# Designing a minibinder for a ribosomal protein acetyltransferase

The target is [ribosomal protein uS5]-alanine N-acetyltransferase from Pseudomonadota.

Target sequence: MLIDSITTPRLSLGVLKPEHASILQHYLQENRQHLAAWEPIRDDRYFELAQCEERLHQQLQQMAAGNGVFLALMCDQQMIGNCHFSNIVRGVFQACHLGYAIAHTHQGKGYMTEALKAAIQHMFEQEKLHRIMANYLPENVRSAGVLERLGFEKEGYARSYLKINGEWRDHLLTALINTTVPE

Starting binder: QNPDRMSRYAVQQMLMMVMMRKQNGEMSSDEAVRMVLKIREAFREAGDDGDEDYEEVFEQVLDQLRSQ

Here is the predicted structure of the unmutated complex.
Amino acid sequence: MLIDSITTPRLSLGVLKPEHASILQHYLQENRQHLAAWEPIRDDRYFELAQCEERLHQQLQQMAAGNGVFLALMCDQQMIGNCHFSNIVRGVFQACHLGYAIAHTHQGKGYMTEALKAAIQHMFEQEKLHRIMANYLPENVRSAGVLERLGFEKEGYARSYLKINGEWRDHLLTALINTTVPE
Amino acid sequence: QNPDRMSRYAVQQMLMMVMMRKQNGEMSSDEAVRMVLKIREAFREAGDDGDEDYEEVFEQVLDQLRSQ
């Protein structure tokens, strides 16, 4: 059955469809400056409605193929963030990557920790993954705090891992292991 | 310990890094596919090319990259 949403005390984690492109566009425009330091450089085309629609279409295709789970954090019908489980590789990896972002106005209120607890439980119980990897810039203390509270453990330090805001940046490599019922 | 086990952990890290760089926009689908094919060839030369679990991993990664 298609995942439609996951409910938490304050949030609904839902799948955006191409017809929701304006919701995504508004969130991205409102948070462009806040997030720029943590992301690849993005030109104005990235924020255009048609590009938002195409990205949502591609996300749906990836979810249908079992390659990812892409959730928007909704609070009172407003998108305040996202959590994306991407690059799902099954079998002897049985793992994925986790990326997430939250609106500047909703930081520091425990929303992301609340969302990720529920989303990670879904990935372990429904998607049957064994391992979720999350990598972050050393100076990103907010992400470090969220991951630490969720039980992610440091596995390494990758030099020049990704190009962020125009520069190759080191990342801390972390993972969370599924210790619930073995599959 | 088994030397193939050490190269298998390295393969996992290399494949996941290629996928992240593609996702981040640093590689095109064609570039990422070419890199995965090189990693697969190196794995086969260094390890047992009859490792069906890892062959399935390579196919999953290639399928994902080609679906872009």
């Amino acid at each position: 059955m298609l995942i439609d949403s996951i409910t938490t005390p304050r949030l609904s984690l839902g799948v955006l469809k191409p017809e929701h492109a304006s919701i995504l566009q508004h969130y991205l425009q409102e948070n462009r400056q806040h997030l720029a330091a943590w992301e690849p450089i993005r030109d104005d085309r990235y924020f255009e409605l048609a590009q938002c629609e195409e990205r949502l279409h591609q996300q749906l295709q990836q979810m249908a193929a079992g390659n990812g789970v892409f959730l928007a954090l909704m609070c009172d019908q407003q998108m305040i963030g996202n959590c994306h489980f991407s690059n799902i590789v099954r079998g002897v990896f049985q793992a994925c990557h986790l990326g997430y972002a939250i609106a500047h106005t909703h930081q520091g209120k425990g929303y992301m920790t609340e969302a990720l607890k529920a989303a990670i439980q879904h990935m372990f119980e429904q998607e049957k993954l064994h391992r979720i990897m999350a990598n972050y810039l050393p100076e990103n203390v907010r992400s470090a705090g969220v991951l630490e509270r969720l039980g992610f453990e440091k596995e390494g330090y990758a030099r020049s891992y990704l190009k962020i805001n125009g520069e190759w940046r080191d990342h801390l490599l972390t993972a969370l292991i599924n210790t619930t019922v073995p599959e | 310990q088994n030397p193939d086990r050490m190269s298998r952990y390295a393969v996992q890290q290399m494949l996941m890094m290629v996928m992240m760089r593609k996702q981040n926009g640093e590689m095109s689908s064609d570039e990422a596919v070419r890199m995965v094919l090189k990693i697969r060839e190196a794995f086969r030369e260094a390890g047992d090319d009859g490792d069906e679990d890892y062959e399935e991993v390579f196919e999953q990664v290639l399928d994902q990259l080609r679906s872009q």

Every structure and outcome here is a computer prediction, and none is a laboratory measurement.

## M20E/E26N

What happens when M20E, in the binder's first helix, joins E26N in the following loop? The pair is expected to enhance affinity and becomes the reference, the design to beat. Glu20 keeps methionine's contacts with target His97, Tyr161 and Leu162, adding hydrogen bonds to His97, Asn135 and Tyr161. Asn26 stays against target Lys163 and Trp168 and gains a hydrogen bond to the Lys163 backbone. Both plausibly satisfy polar groups, though their contributions cannot be separated.

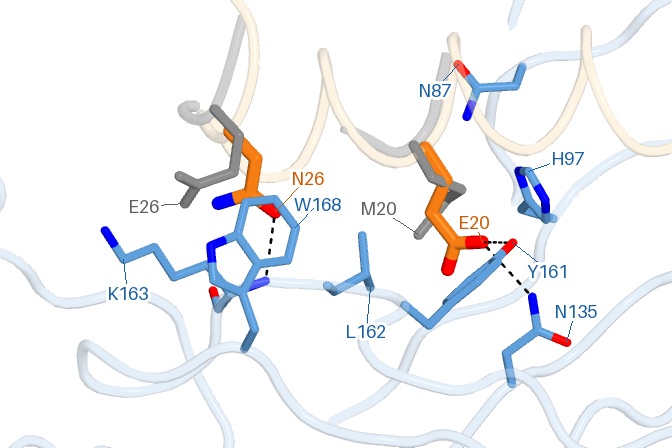
M20E/E26N near target His97, Asn135, Tyr161 and Lys163, with old side chains gray, new ones orange and target residues blue. Dashes in these pictures mark polar contacts in a single prediction; the text follows the consensus of the predictions, so the two can differ.

## M17R/E20S

How do M17R and E20S fare together? This design is far less likely to bind, by the model, which cannot place it reliably. In the reference, binder Met17 rests against target Tyr161, also a partner of Glu20. Serine may be too short, or arginine unwelcome.

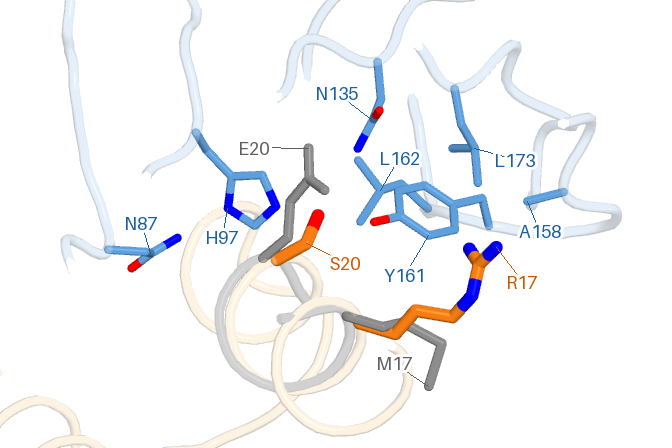
M17R/E20S laid onto the reference pose, near target His97, Asn135 and Tyr161.

## R21I/Q68H

What about R21I, with Q68H at the binder's tip? Predicted affinity hardly moves, so the reference stands. Ile21 gives up arginine's hydrogen bonds to the backbone of target Ser160 and Tyr161 but lies against Tyr161 and Leu162, which may compensate. Binder Gln68 only grazes the target, and histidine finds no lasting partner.

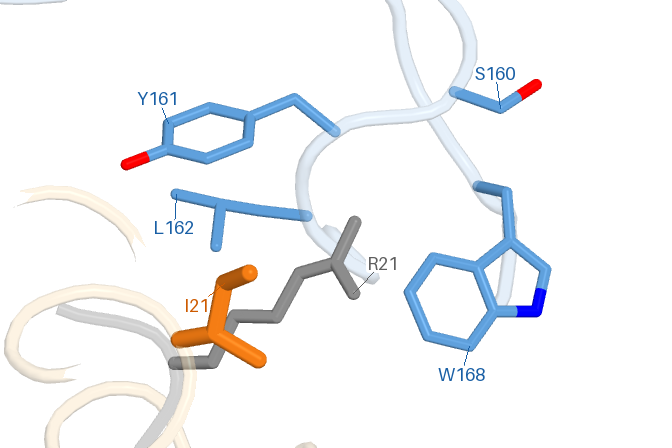
R21I beside target Ser160, Tyr161, Leu162 and Trp168.

## M19L

Does exchanging one hydrophobic residue for another in the first helix matter? M19L is predicted to strengthen binding and joins M20E/E26N in the reference. Methionine touches target Asn87 and Val89, leucine only Asn87, so contacts do not explain the gain. Leucine's strong helix preference and lower flexibility might contribute.

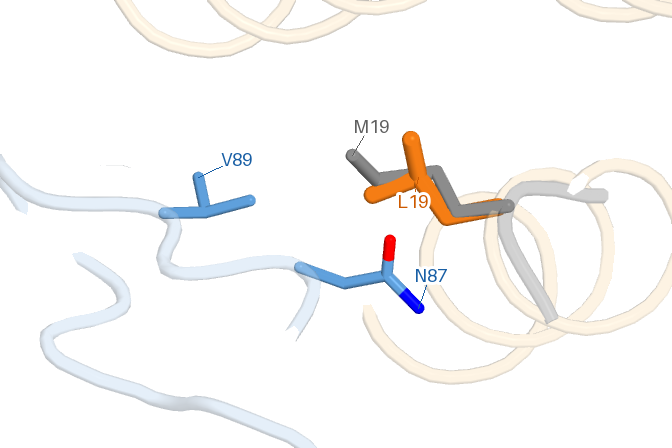
M19L beside target Asn87 and Val89.

## R21Q

Can glutamine stand in for the binder's Arg21? R21Q is expected to reduce affinity and is dropped. Gln21 still hydrogen bonds to the target's Tyr161 backbone but loses Ser160 and Leu162, while binder Asn26 packs less against target Lys163. Glutamine seems to offer neither arginine's reach nor isoleucine's nonpolar contact.

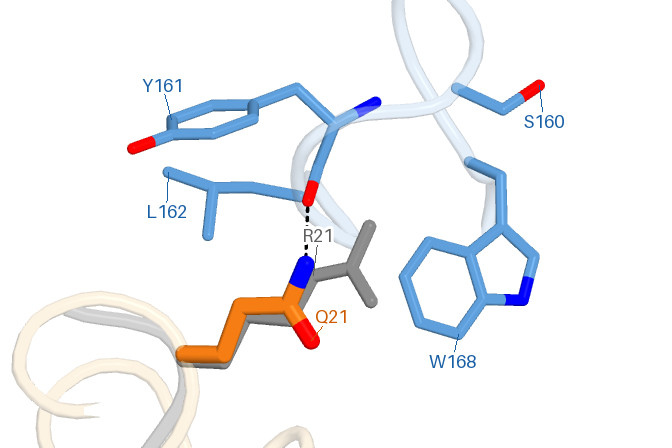
R21Q beside target Ser160, Tyr161 and Leu162.

## Q12M/E20R

What do Q12M and E20R do to the first helix? They are predicted to weaken binding sharply. Met12 keeps glutamine's contact with target Phe93 and adds Arg131. Arg20, however, abandons glutamate's whole hydrogen-bond network and lies against target Asn87. That makes the long, positive side chain the likelier culprit, though it is not tested alone.

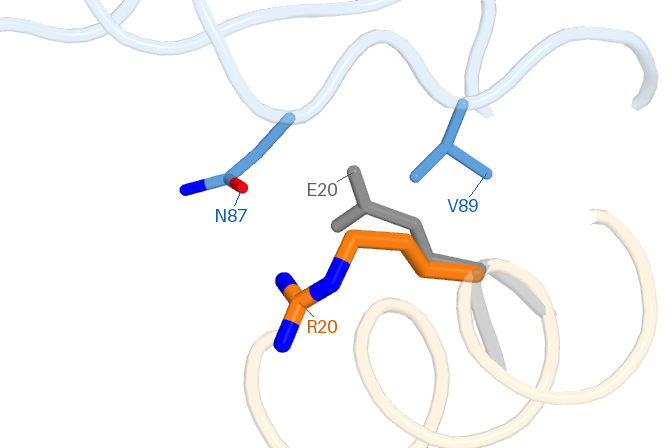
E20R near target Asn87 and Val89, with the old binder laid onto the new pose.

## L19Q/E20D

Suppose L19Q accompanies E20D, which shortens the acid? The design is predicted to bind much more weakly. Gln19 keeps target Asn87 and adds His97. Asp20 still hydrogen bonds to target Asn135 and Tyr161 but loses His97 and Leu162. Charge alone appears insufficient, although replacing leucine may also be costly.

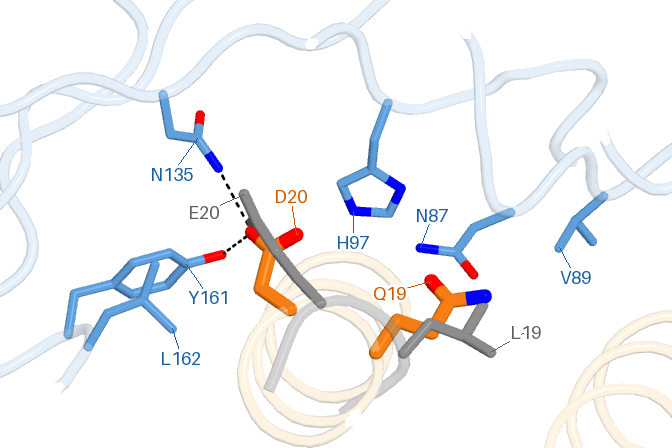
L19Q/E20D near target Asn87, His97, Asn135 and Tyr161.

## Y9W

Does a larger ring early in the first helix change anything? Y9W leaves predicted binding about level and is not kept. Tyrosine's hydrogen bond to target Glu155 disappears, as does the one between binder Gln13 and target Arg131, and tryptophan makes no persistent contact. These bonds look dispensable.

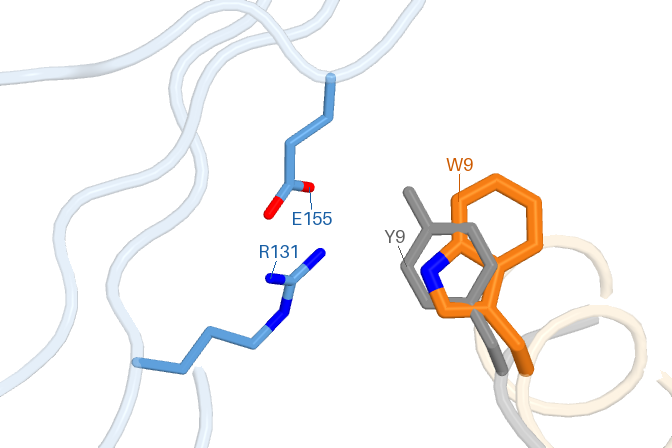
Y9W near target Arg131 and Glu155.

## L15H/E20Q

How does the binder take L15H with E20Q? The combination is expected to hurt badly. Yet Gln20 retains all of glutamate's partners, and His15, like leucine, touches target Phe93. Binder Met16 does lose target Val89 and Phe93, so the polar histidine may disturb this hydrophobic patch. This design alone cannot assign the blame.

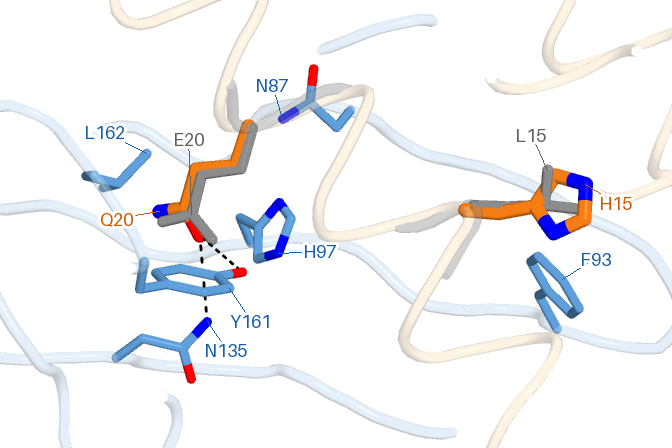
L15H/E20Q near target Phe93, His97, Asn135 and Tyr161.

## E20Q/S67Q

And if E20Q comes with S67Q, in the third helix? Affinity is expected to stay much the same, and the reference holds. Gln20 again preserves the network, while Gln67 trades serine's glancing contact with target Gln62 for a hydrogen bond to target Asn67. Unless that bond masks a loss, position 20 needs no negative charge, which points to L15H in the previous design.

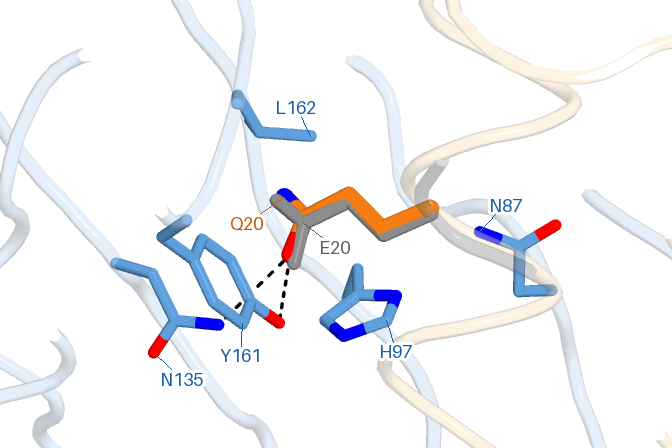
E20Q among target His97, Asn135, Tyr161 and Leu162.

## R21W/Q60E

What follows from R21W in the first helix and Q60E in the third? Predicted affinity falls steeply. Glu60 keeps glutamine's hydrogen bond to the target's Arg90 backbone and adds contact with Val89. Trp21 retains target Tyr161 and Leu162 but loses Ser160. Nearby, binder Glu20 and Asn24 lose hydrogen bonds to target His97 and Lys163, respectively. The bulky ring may displace its neighbors, but Q60E could share responsibility.

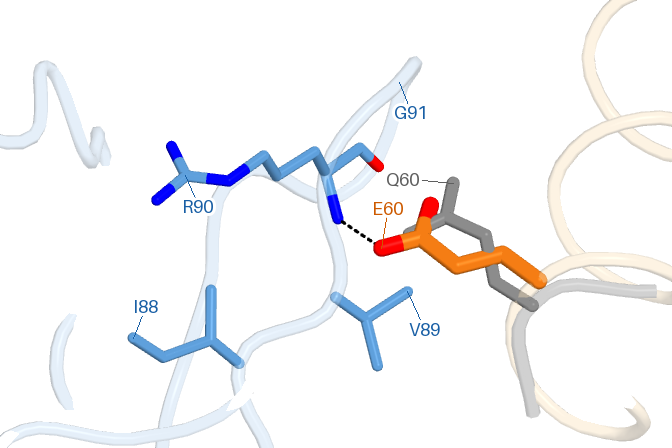
Q60E beside target Val89 and Arg90.

## E20A

What if binder position 20 is trimmed to a methyl group? E20A makes binding far less likely, by the model, and no dependable arrangement emerges. Alanine cannot reproduce glutamate's reach or its hydrogen bonds to target His97, Asn135 and Tyr161. As a lone mutation, it shows directly how much the prediction depends on this side chain.

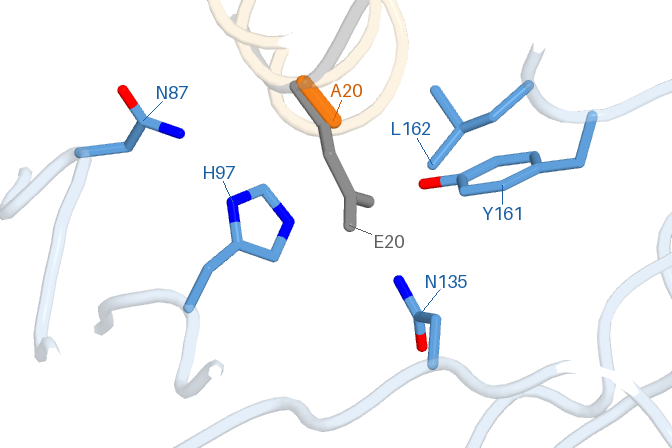
E20A laid onto the reference pose, near target His97, Asn135 and Tyr161.

## N26S/Y54M

How about N26S in the loop and Y54M in the third helix? They are expected to make little difference, and neither is adopted. Ser26 matches asparagine's backbone hydrogen bond to target Lys163 and its contact with Trp168. Met54 loses tyrosine's contact with target Val92 but keeps Phe93. Each apparently preserves enough of its predecessor's role.

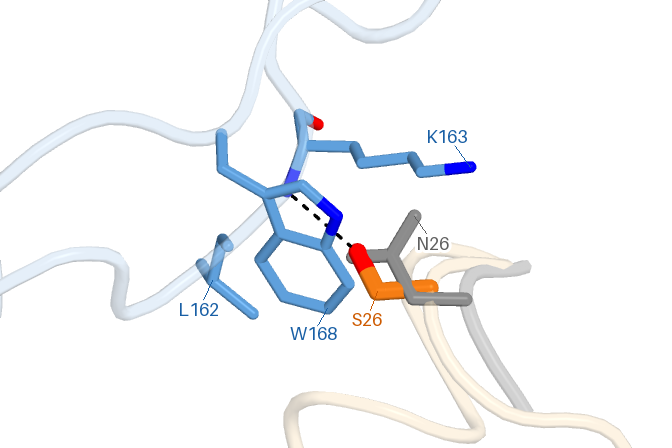
N26S beside target Lys163 and Trp168.

## N24Y

Is there room for a ring at the end of the first helix? N24Y is predicted to bind about as tightly as the reference, which stays. Tyrosine forfeits asparagine's hydrogen bond to the target's Lys163 backbone, keeps Pro40 and Leu162, and adds Ile164. Extra nonpolar contact may offset the lost bond.

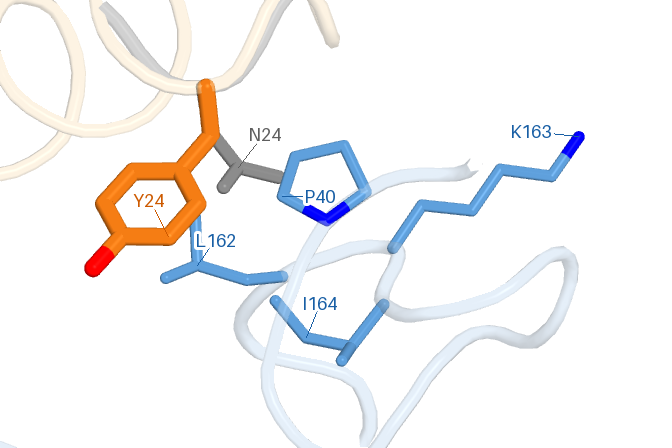
N24Y among target Pro40, Leu162, Lys163 and Ile164.

## Q64Y

Does the same substitution suit the third helix? Q64Y is expected to reduce affinity greatly, leaving the binder's placement uncertain. Gln64 lies against target Asn67 and hydrogen bonds to the Ile88 backbone. Tyrosine may be too bulky here, but no reliable structure shows why it fails.

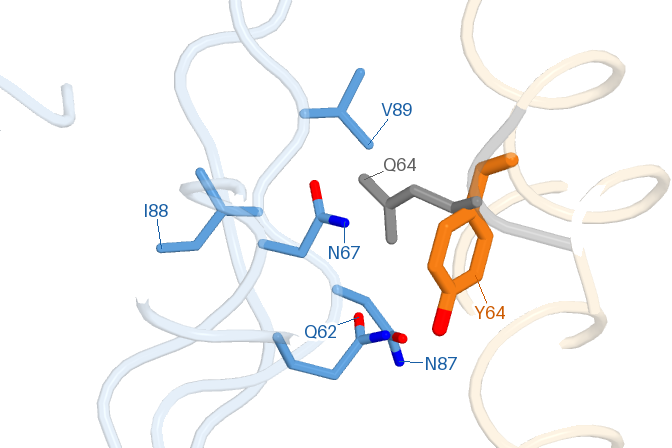
Q64Y near target Asn67, Asn87 and Ile88.

## L19Y

What about tyrosine at binder position 19? L19Y is predicted to weaken binding substantially. The ring touches target Asn87 as leucine does, but contacts elsewhere change: binder Met16 loses target Phe93, and binder Gln12 gains target Arg131 and Met133. The larger side chain may nudge the helix out of position.

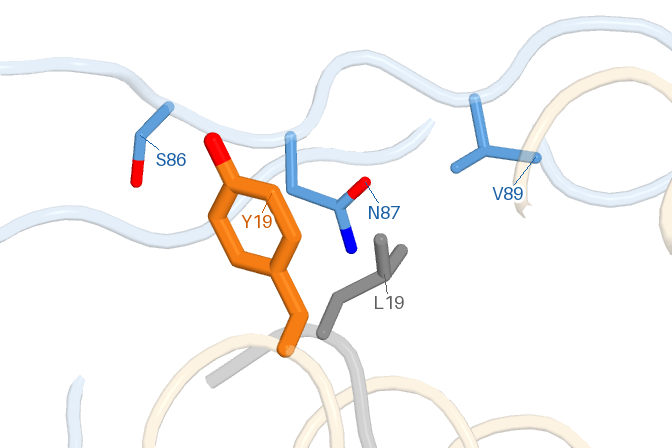
L19Y beside target Ser86, Asn87 and Val89.

## Y9D/R21F

How do Y9D and R21F combine? They are expected to hurt, and both are discarded. Asp9 loses tyrosine's bond to target Glu155, which might repel it. Phe21 trades arginine's backbone bonds for contact with target Tyr161 and Leu162, much as isoleucine does, but binder Asn26 also loses its bond to target Lys163. Either the charge or the ring could be responsible.

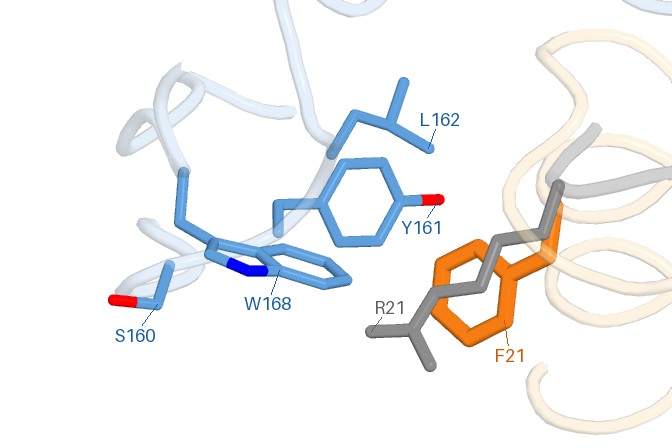
R21F beside target Ser160, Tyr161 and Leu162.

## Q64I

Can isoleucine replace the binder's Gln64? Q64I has no clear effect on predicted affinity and is not retained. It loses the hydrogen bond to target Ile88 but keeps Asn67 and adds Asn87. That bond thus seems optional, suggesting that tyrosine's problem is size or shape.

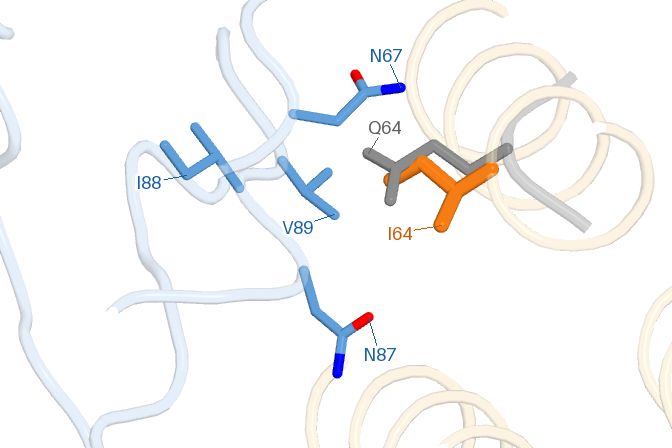
Q64I beside target Asn67, Asn87 and Ile88.

## The resulting binder

The best design carries M19L/M20E/E26N. It has a confidently modelled interface and is predicted to bind far more tightly than the starting binder.

Final sequence: QNPDRMSRYAVQQMLMMVLERKQNGNMSSDEAVRMVLKIREAFREAGDDGDEDYEEVFEQVLDQLRSQ

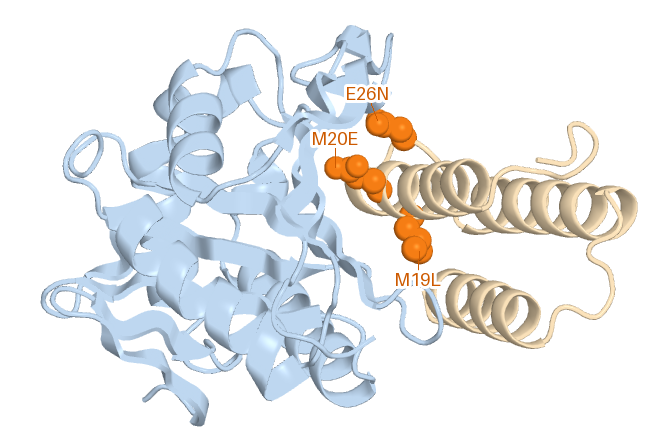
The final complex, with the target pale blue, the binder pale orange and side chains that differ from the start as orange spheres.

## What does this target want?

The predictions favor glutamate at binder position 20, long and polar enough to hydrogen bond with target His97, Asn135 and Tyr161. Glutamine appears an acceptable substitute. Alanine fares poorly, as do serine, aspartate and arginine, though these come paired with other mutations.

Around that anchor, the model prefers leucine at binder position 19, arginine or perhaps isoleucine at 21, and a small polar residue at 26 to meet the target's Lys163 backbone. Binder Leu15, Met16, Tyr54, Val57 and Val61 cover the target's hydrophobic patch of Val89, Val92 and Phe93, and are probably best kept nonpolar.

Binder positions 9, 24 and 64 can each give up a hydrogen bond at little predicted cost, but the replacement matters. The predictions argue against tyrosine at 19 or 64 and glutamine at 21, and more tentatively against histidine at 15 and aromatic rings at 21.